# Mutating a Helical Minibinder Against Fumarate Hydratase

A tyrosine stands out from one helix of the target, fumarate hydratase, offering both an aromatic ring and a hydrogen-bonding hydroxyl. Around it lies a largely helical site, addressed here by a 65-residue minibinder. All structures and binding effects below were computed, and none was measured in a laboratory.

Target sequence: MALLRGNLLRAAPRSALRPLSTRTETDSFGPLEVPSESYYGAQTARSLMNFPIGDESARMPLPIVWAFGVLKKCAAVYNKAQGKLAPEVADAIAAAAGEVASGDLDGHFPLVIYQTGSGTQTNMNVNEVVANRAIELLGGVVGSKDPVHPNDHCNMGQSSNDSFPTAMHIAAASELSGRLLPALAHLRSALEAKAVEFDHVIKIGRTHCMDLCGNQIFNPTSM

Starting binder: MSKDEKRRLYAPVLLTQWARERERILREDDDDDDDGDDDDDEEKREERLEERFEFYLFLYEELVK

In the starting model, the binder's first helix lay along target residues T166, H169, I170 and A173. Its second helix covered the target from W66 to that tyrosine, Y78. Mutations always refer to the binder, and each variant was compared with the parent sequence, meaning the best design up to that point.

## 1. L59V

The L59V mutation was predicted to stabilize the complex with the target. In the second helix, L59 had touched target V70, C74 and I170. Valine kept C74, gave up the other partners and reached L71, which binder F55 no longer touched. A shorter hydrophobic side chain may sit more comfortably against this target helix. L59V was carried forward.

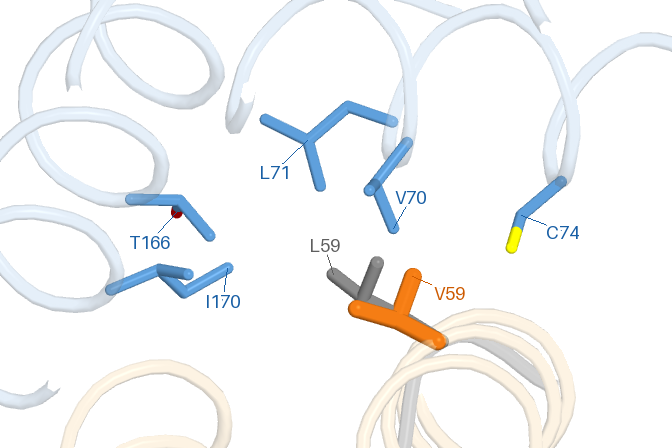
L59V near target V70, L71, C74 and I170, with the old side chain in gray, the new in orange and target residues in blue. Here and below, any dashes link polar atoms that lie close in one sampled model; the text follows the consensus of the predictions, so the two can differ.

## 2. E51D+F55A

Variant E51D+F55A showed essentially no change in predicted affinity. Aspartate retained the glutamate's contacts with target Y78 and its salt bridge to K84, and added a hydrogen bond to Y78 while binder E54 lost its own. At position 55, alanine touched Y78 instead of C74 and A75. Gains and losses may have balanced, and the parent sequence was kept.

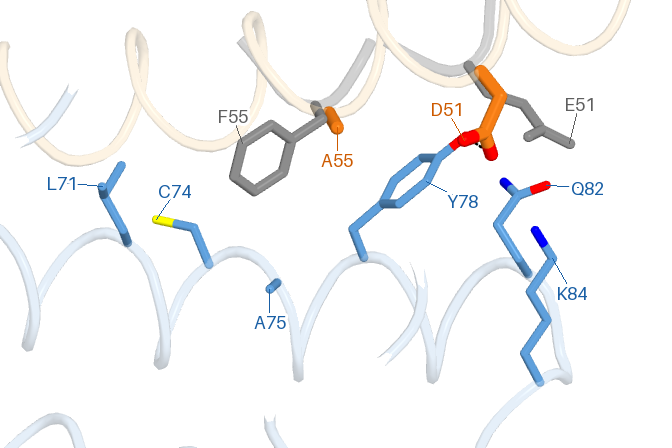
E51D+F55A beside target C74, A75, Y78 and K84.

## 3. E51V+F55Y

Under E51V+F55Y, the expected affinity hardly moved. Valine still leaned against target Y78 but lost the backbone hydrogen bond to it and the salt bridge to K84. Tyrosine preserved the contacts with C74 and A75 and hydrogen-bonded to the backbone of L71, possibly compensating. Elsewhere, binder L14 left target I170, and binder K65 approached the like-charged K73. Neither mutation was retained.

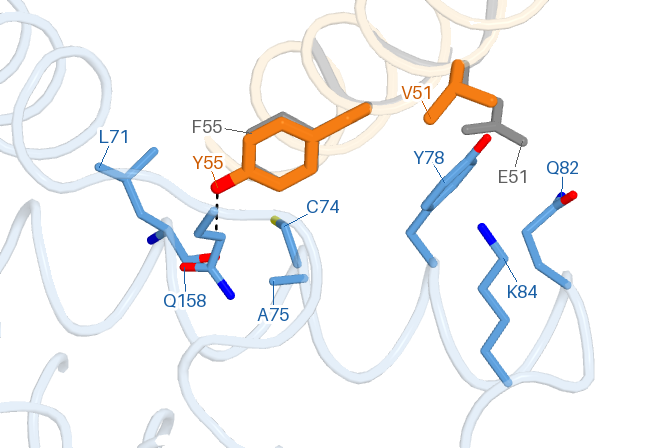
E51V+F55Y with target L71, C74, A75, Y78 and K84.

## 4. L14R+E62D

In the model, L14R+E62D greatly destabilized the complex, and the binder could not be placed reliably. In the parent sequence, L14 touched target I170, while E62 lay across V70, K73 and C74 and formed a salt bridge with K73. Arginine would bring charge to a hydrophobic contact, and the shorter aspartate might not reach the lysine. Either or both could have been responsible, and the pair was discarded.

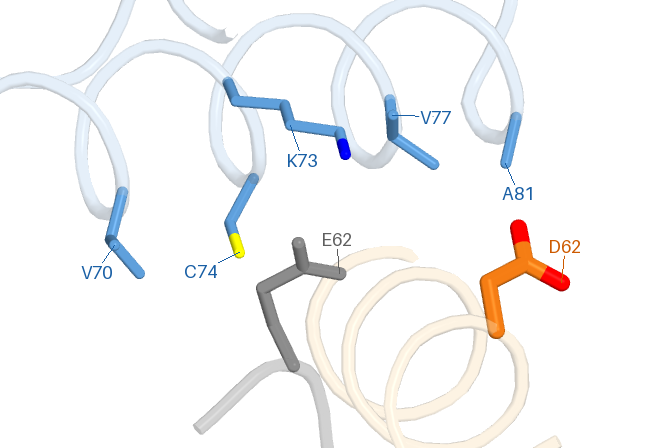
E62D near target V70, K73 and C74, with the variant laid onto the earlier design's pose.

## 5. Q17M+L57G

Variant Q17M+L57G brought a gain in predicted affinity. In the first helix, Q17 had hydrogen-bonded to target T166 and rested against T166 and H169. Methionine gave up that bond but extended the contact to P165, a nonpolar ring suited to its flexible side chain. Binder R20 also met P165 and hydrogen-bonded to the backbone of N161, while K65 came close to target K73.

Position 57 had no consistent target contact as leucine or glycine. Because the mutations arrived together, neither could be given the credit. Both joined L59V in the parent sequence.

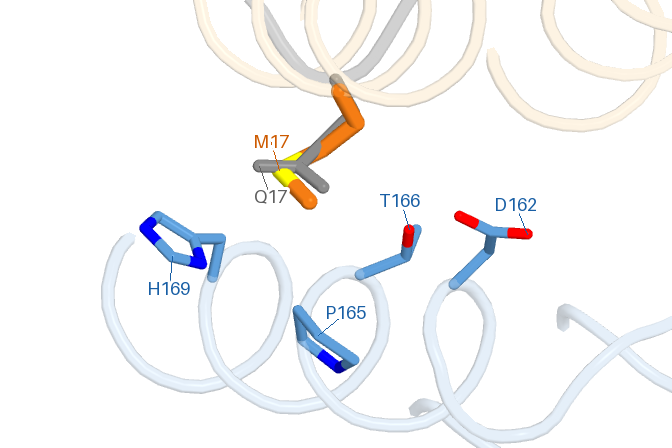
Q17M beside target P165, T166 and H169.

## 6. F58Y

Under F58Y, the computed affinity stayed about level. Both rings rested against target V77 and Y78 from the second helix. The added hydroxyl found no hydrogen-bonding partner on the target, which may explain its lack of effect. The parent sequence kept F58.

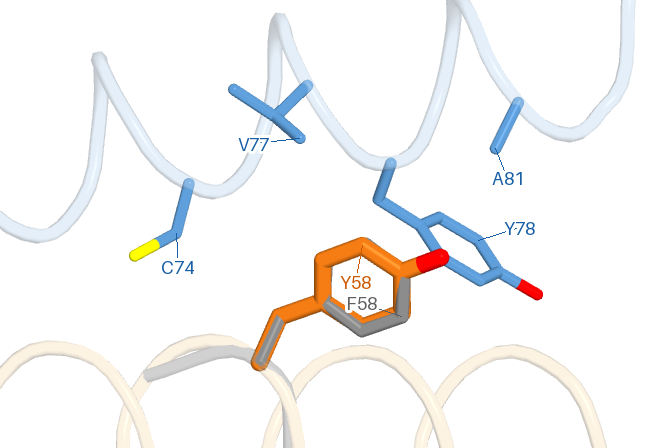
F58Y next to target V77 and Y78.

## 7. Y10F+F58Y

The pair Y10F+F58Y left the modelled complex about as stable as before. In the first helix, phenylalanine maintained the tyrosine's contact with target A173 and also touched S174. Y58 again met V77 and Y78. Both mutations conserved an aromatic ring, and neither was adopted.

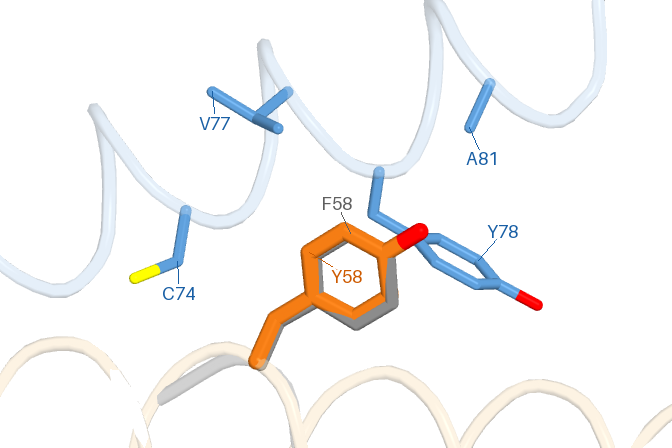
F58Y, from the Y10F+F58Y variant, near target V77, Y78 and A81.

## 8. E51L

Variant E51L suffered a loss in predicted affinity. Leucine retained the backbone hydrogen bond and the packing with target Y78, but could not form the salt bridge to K84. A bulky nonpolar group may be poorly suited to the neighborhood of this lysine. Valine had also lost the bridge without a net penalty, although alongside F55Y, so the contacts did not fully explain the result. E51 stayed.

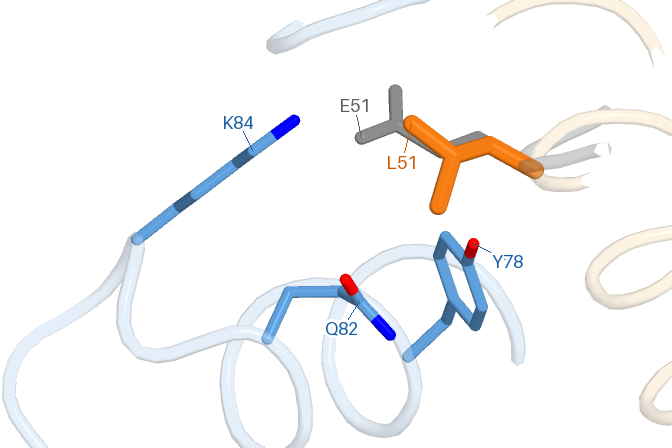
E51L with target Y78, Q82 and K84.

## 9. R48K

Under R48K, the expected affinity was much the same. The arginine, in the second helix, had no lasting contact with the target, and lysine only grazed loop residue G157. The mutation conserved charge at the rim of the interface and was not carried forward.

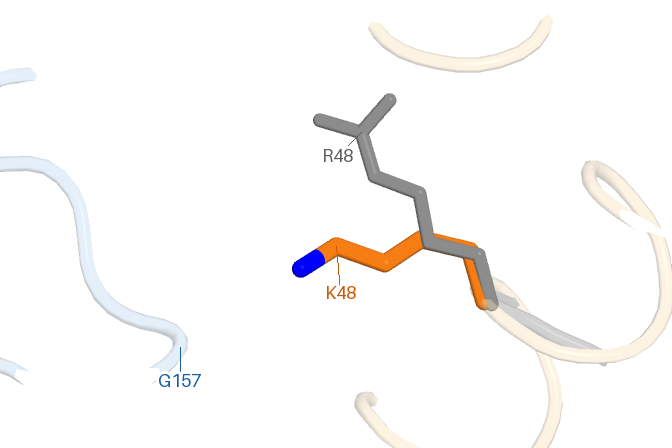
R48K near target G157.

## 10. Y10F

On its own, Y10F was predicted to leave the stability of the complex essentially unchanged. The ring again touched target S174 as well as A173. This suggested that the tyrosine hydroxyl contributed little, as did the extra contact. The parent sequence stood.

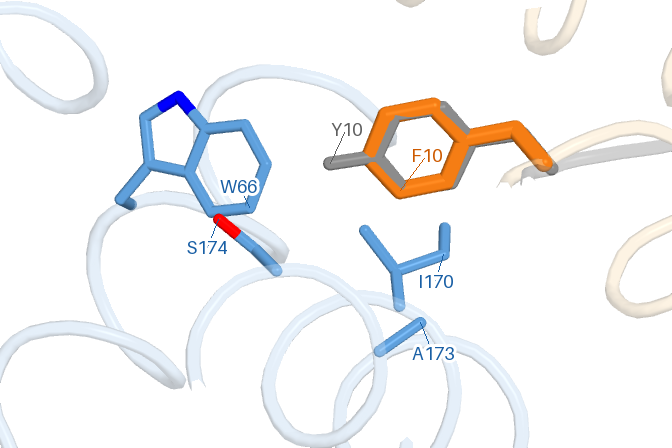
Y10F beside target I170, A173 and S174.

## 11. Y10A+E21L

Variant Y10A+E21L showed a large loss in predicted affinity, with no trustworthy binding arrangement. Alanine removed the ring that had covered target A173. Leucine replaced a first-helix glutamate that touched target D162 despite their like charges. Removing that repulsion might seem helpful, but it would leave a nonpolar group beside a carboxylate. The two effects could not be separated, and both mutations were dropped.

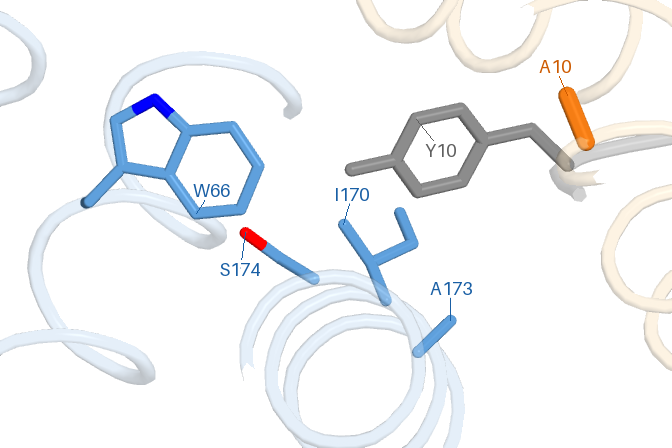
Y10A near target I170, A173 and S174, with the variant superimposed on the earlier design's pose.

## 12. L9Q+V13L

Under L9Q+V13L, the computed affinity scarcely shifted. In the first helix, glutamine kept the contact with target A173 and replaced leucine's packing against S177 with a hydrogen bond. L13 touched H169 and I170, as valine had. However, binder Y10 lost A173 and L14 lost I170, so the helix may simply have traded contacts. The parent sequence was retained.

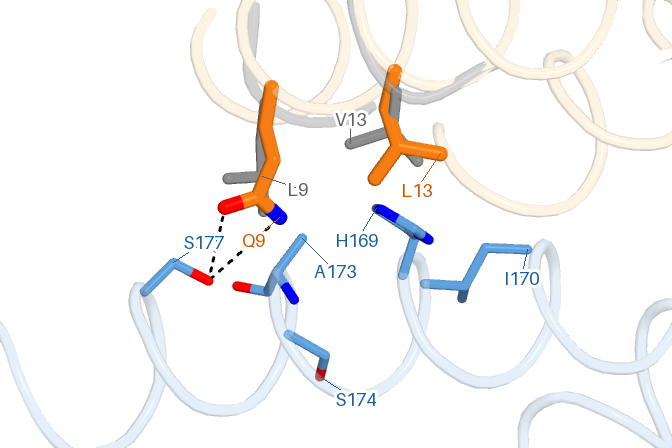
L9Q+V13L along target H169, I170, A173 and S177.

## 13. E51Q

The E51Q mutation made little difference to the predicted stability of the complex. Like leucine, glutamine kept the backbone hydrogen bond and packing with target Y78 and lost the salt bridge to K84. The bridge therefore appeared dispensable, and leucine's penalty more plausibly came from its shape or nonpolar character. E51 remained in place.

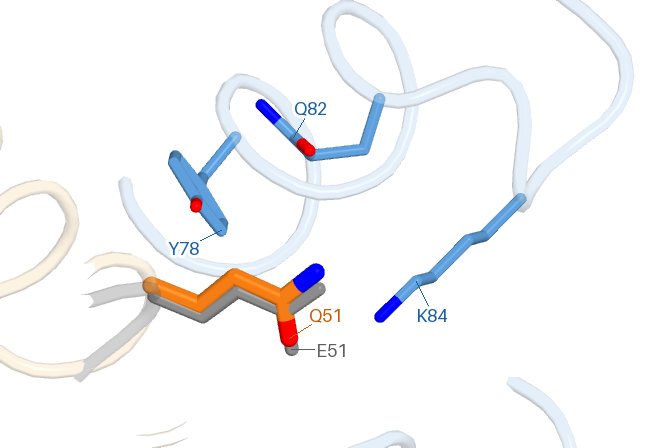
E51Q beside target Y78, Q82 and K84.

## 14. K3R

Variant K3R gave no appreciable change in modelled affinity. Position 3 lies near the start of the first helix, where neither basic side chain engaged the target consistently. The mutation was not kept.

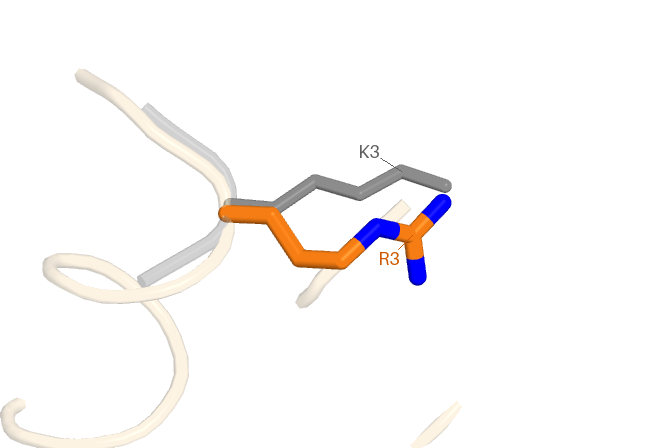
K3R, with no target residue close enough to be drawn.

## 15. R20L+F58V

Under R20L+F58V, the predicted affinity held roughly steady. Leucine lost the arginine's contact with target P165 and its hydrogen bond to the N161 backbone. Valine touched C74 instead of V77 and Y78. Binder R24 gained a contact with target D162, while E51 lost its backbone hydrogen bond to Y78. The contacts did not readily explain why so much could be given up at no evident cost. Neither mutation was adopted.

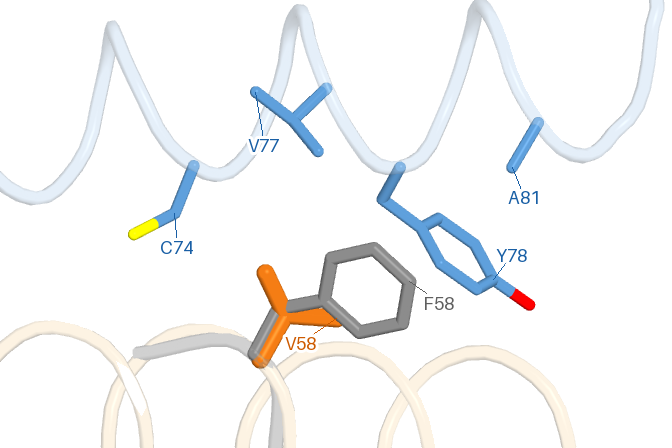
F58V near target C74, V77 and Y78.

## 16. M17Q+F58Y

The combination M17Q+F58Y left the computed stability of the complex about the same. Glutamine regained its hydrogen bond to target T166 and lost P165, and binder R20 let go of N161 and P165. Y58 kept V77 and Y78. Since F58Y alone had been neutral, this result cast doubt on methionine as the sole source of the gain in variant 5. The parent sequence was unchanged.

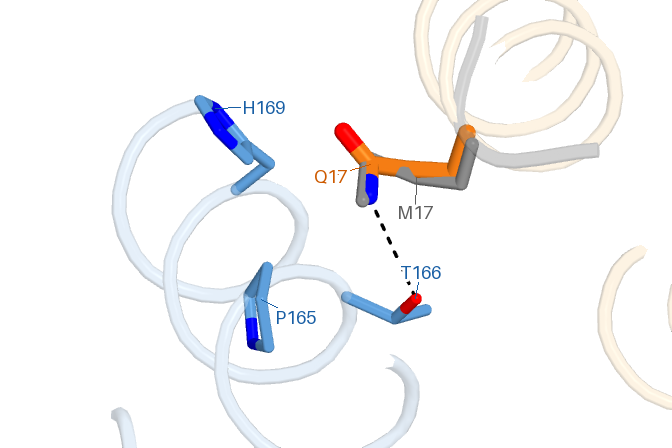
M17Q beside target P165, T166 and H169.

## What the target wants from a binder

The best design was variant 5, which carried Q17M+L57G+L59V. It was predicted to bind better than the starting design, and its interface was modelled with confidence.

Final binder: MSKDEKRRLYAPVLLTMWARERERILREDDDDDDDGDDDDDEEKREERLEERFEFYGFVYEELVK

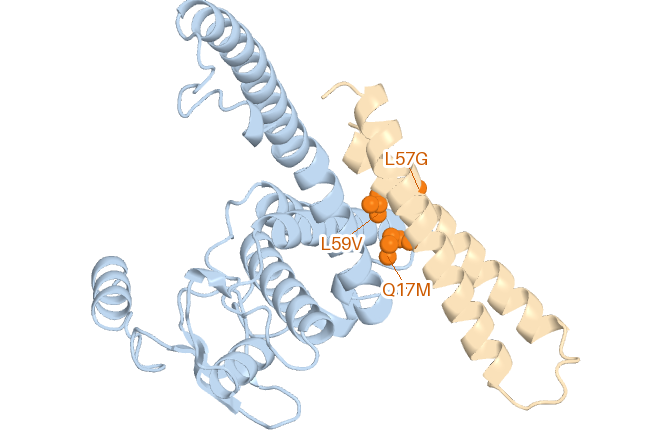
The final complex, with the target in pale blue, the binder in pale orange and side chains that differ from the start as orange spheres.

The predictions favored a mostly hydrophobic interface spread over both binder helices. In the first, L9, Y10, V13, L14 and M17 covered the target from P165 to S177. Either aromatic residue tested served at position 10, and methionine or glutamine at 17. In the second, F55, F58, V59 and L63 covered the stretch from W66 to Y78. The compact valine at 59 was the only mutation to improve the prediction by itself, while 55 and 58 accepted both large and small residues in the combinations tried.

Polar binder residues bordered this core, with E51 and E54 at target Y78 and E62 paired with K73. The predictions favored glutamate or glutamine over leucine at 51. They argued most strongly against L14R+E62D and Y10A+E21L, so the cautious choice is to keep a hydrophobic residue at 14, a ring at 10 and the glutamates at 21 and 62, although the responsible member of each pair remained unknown.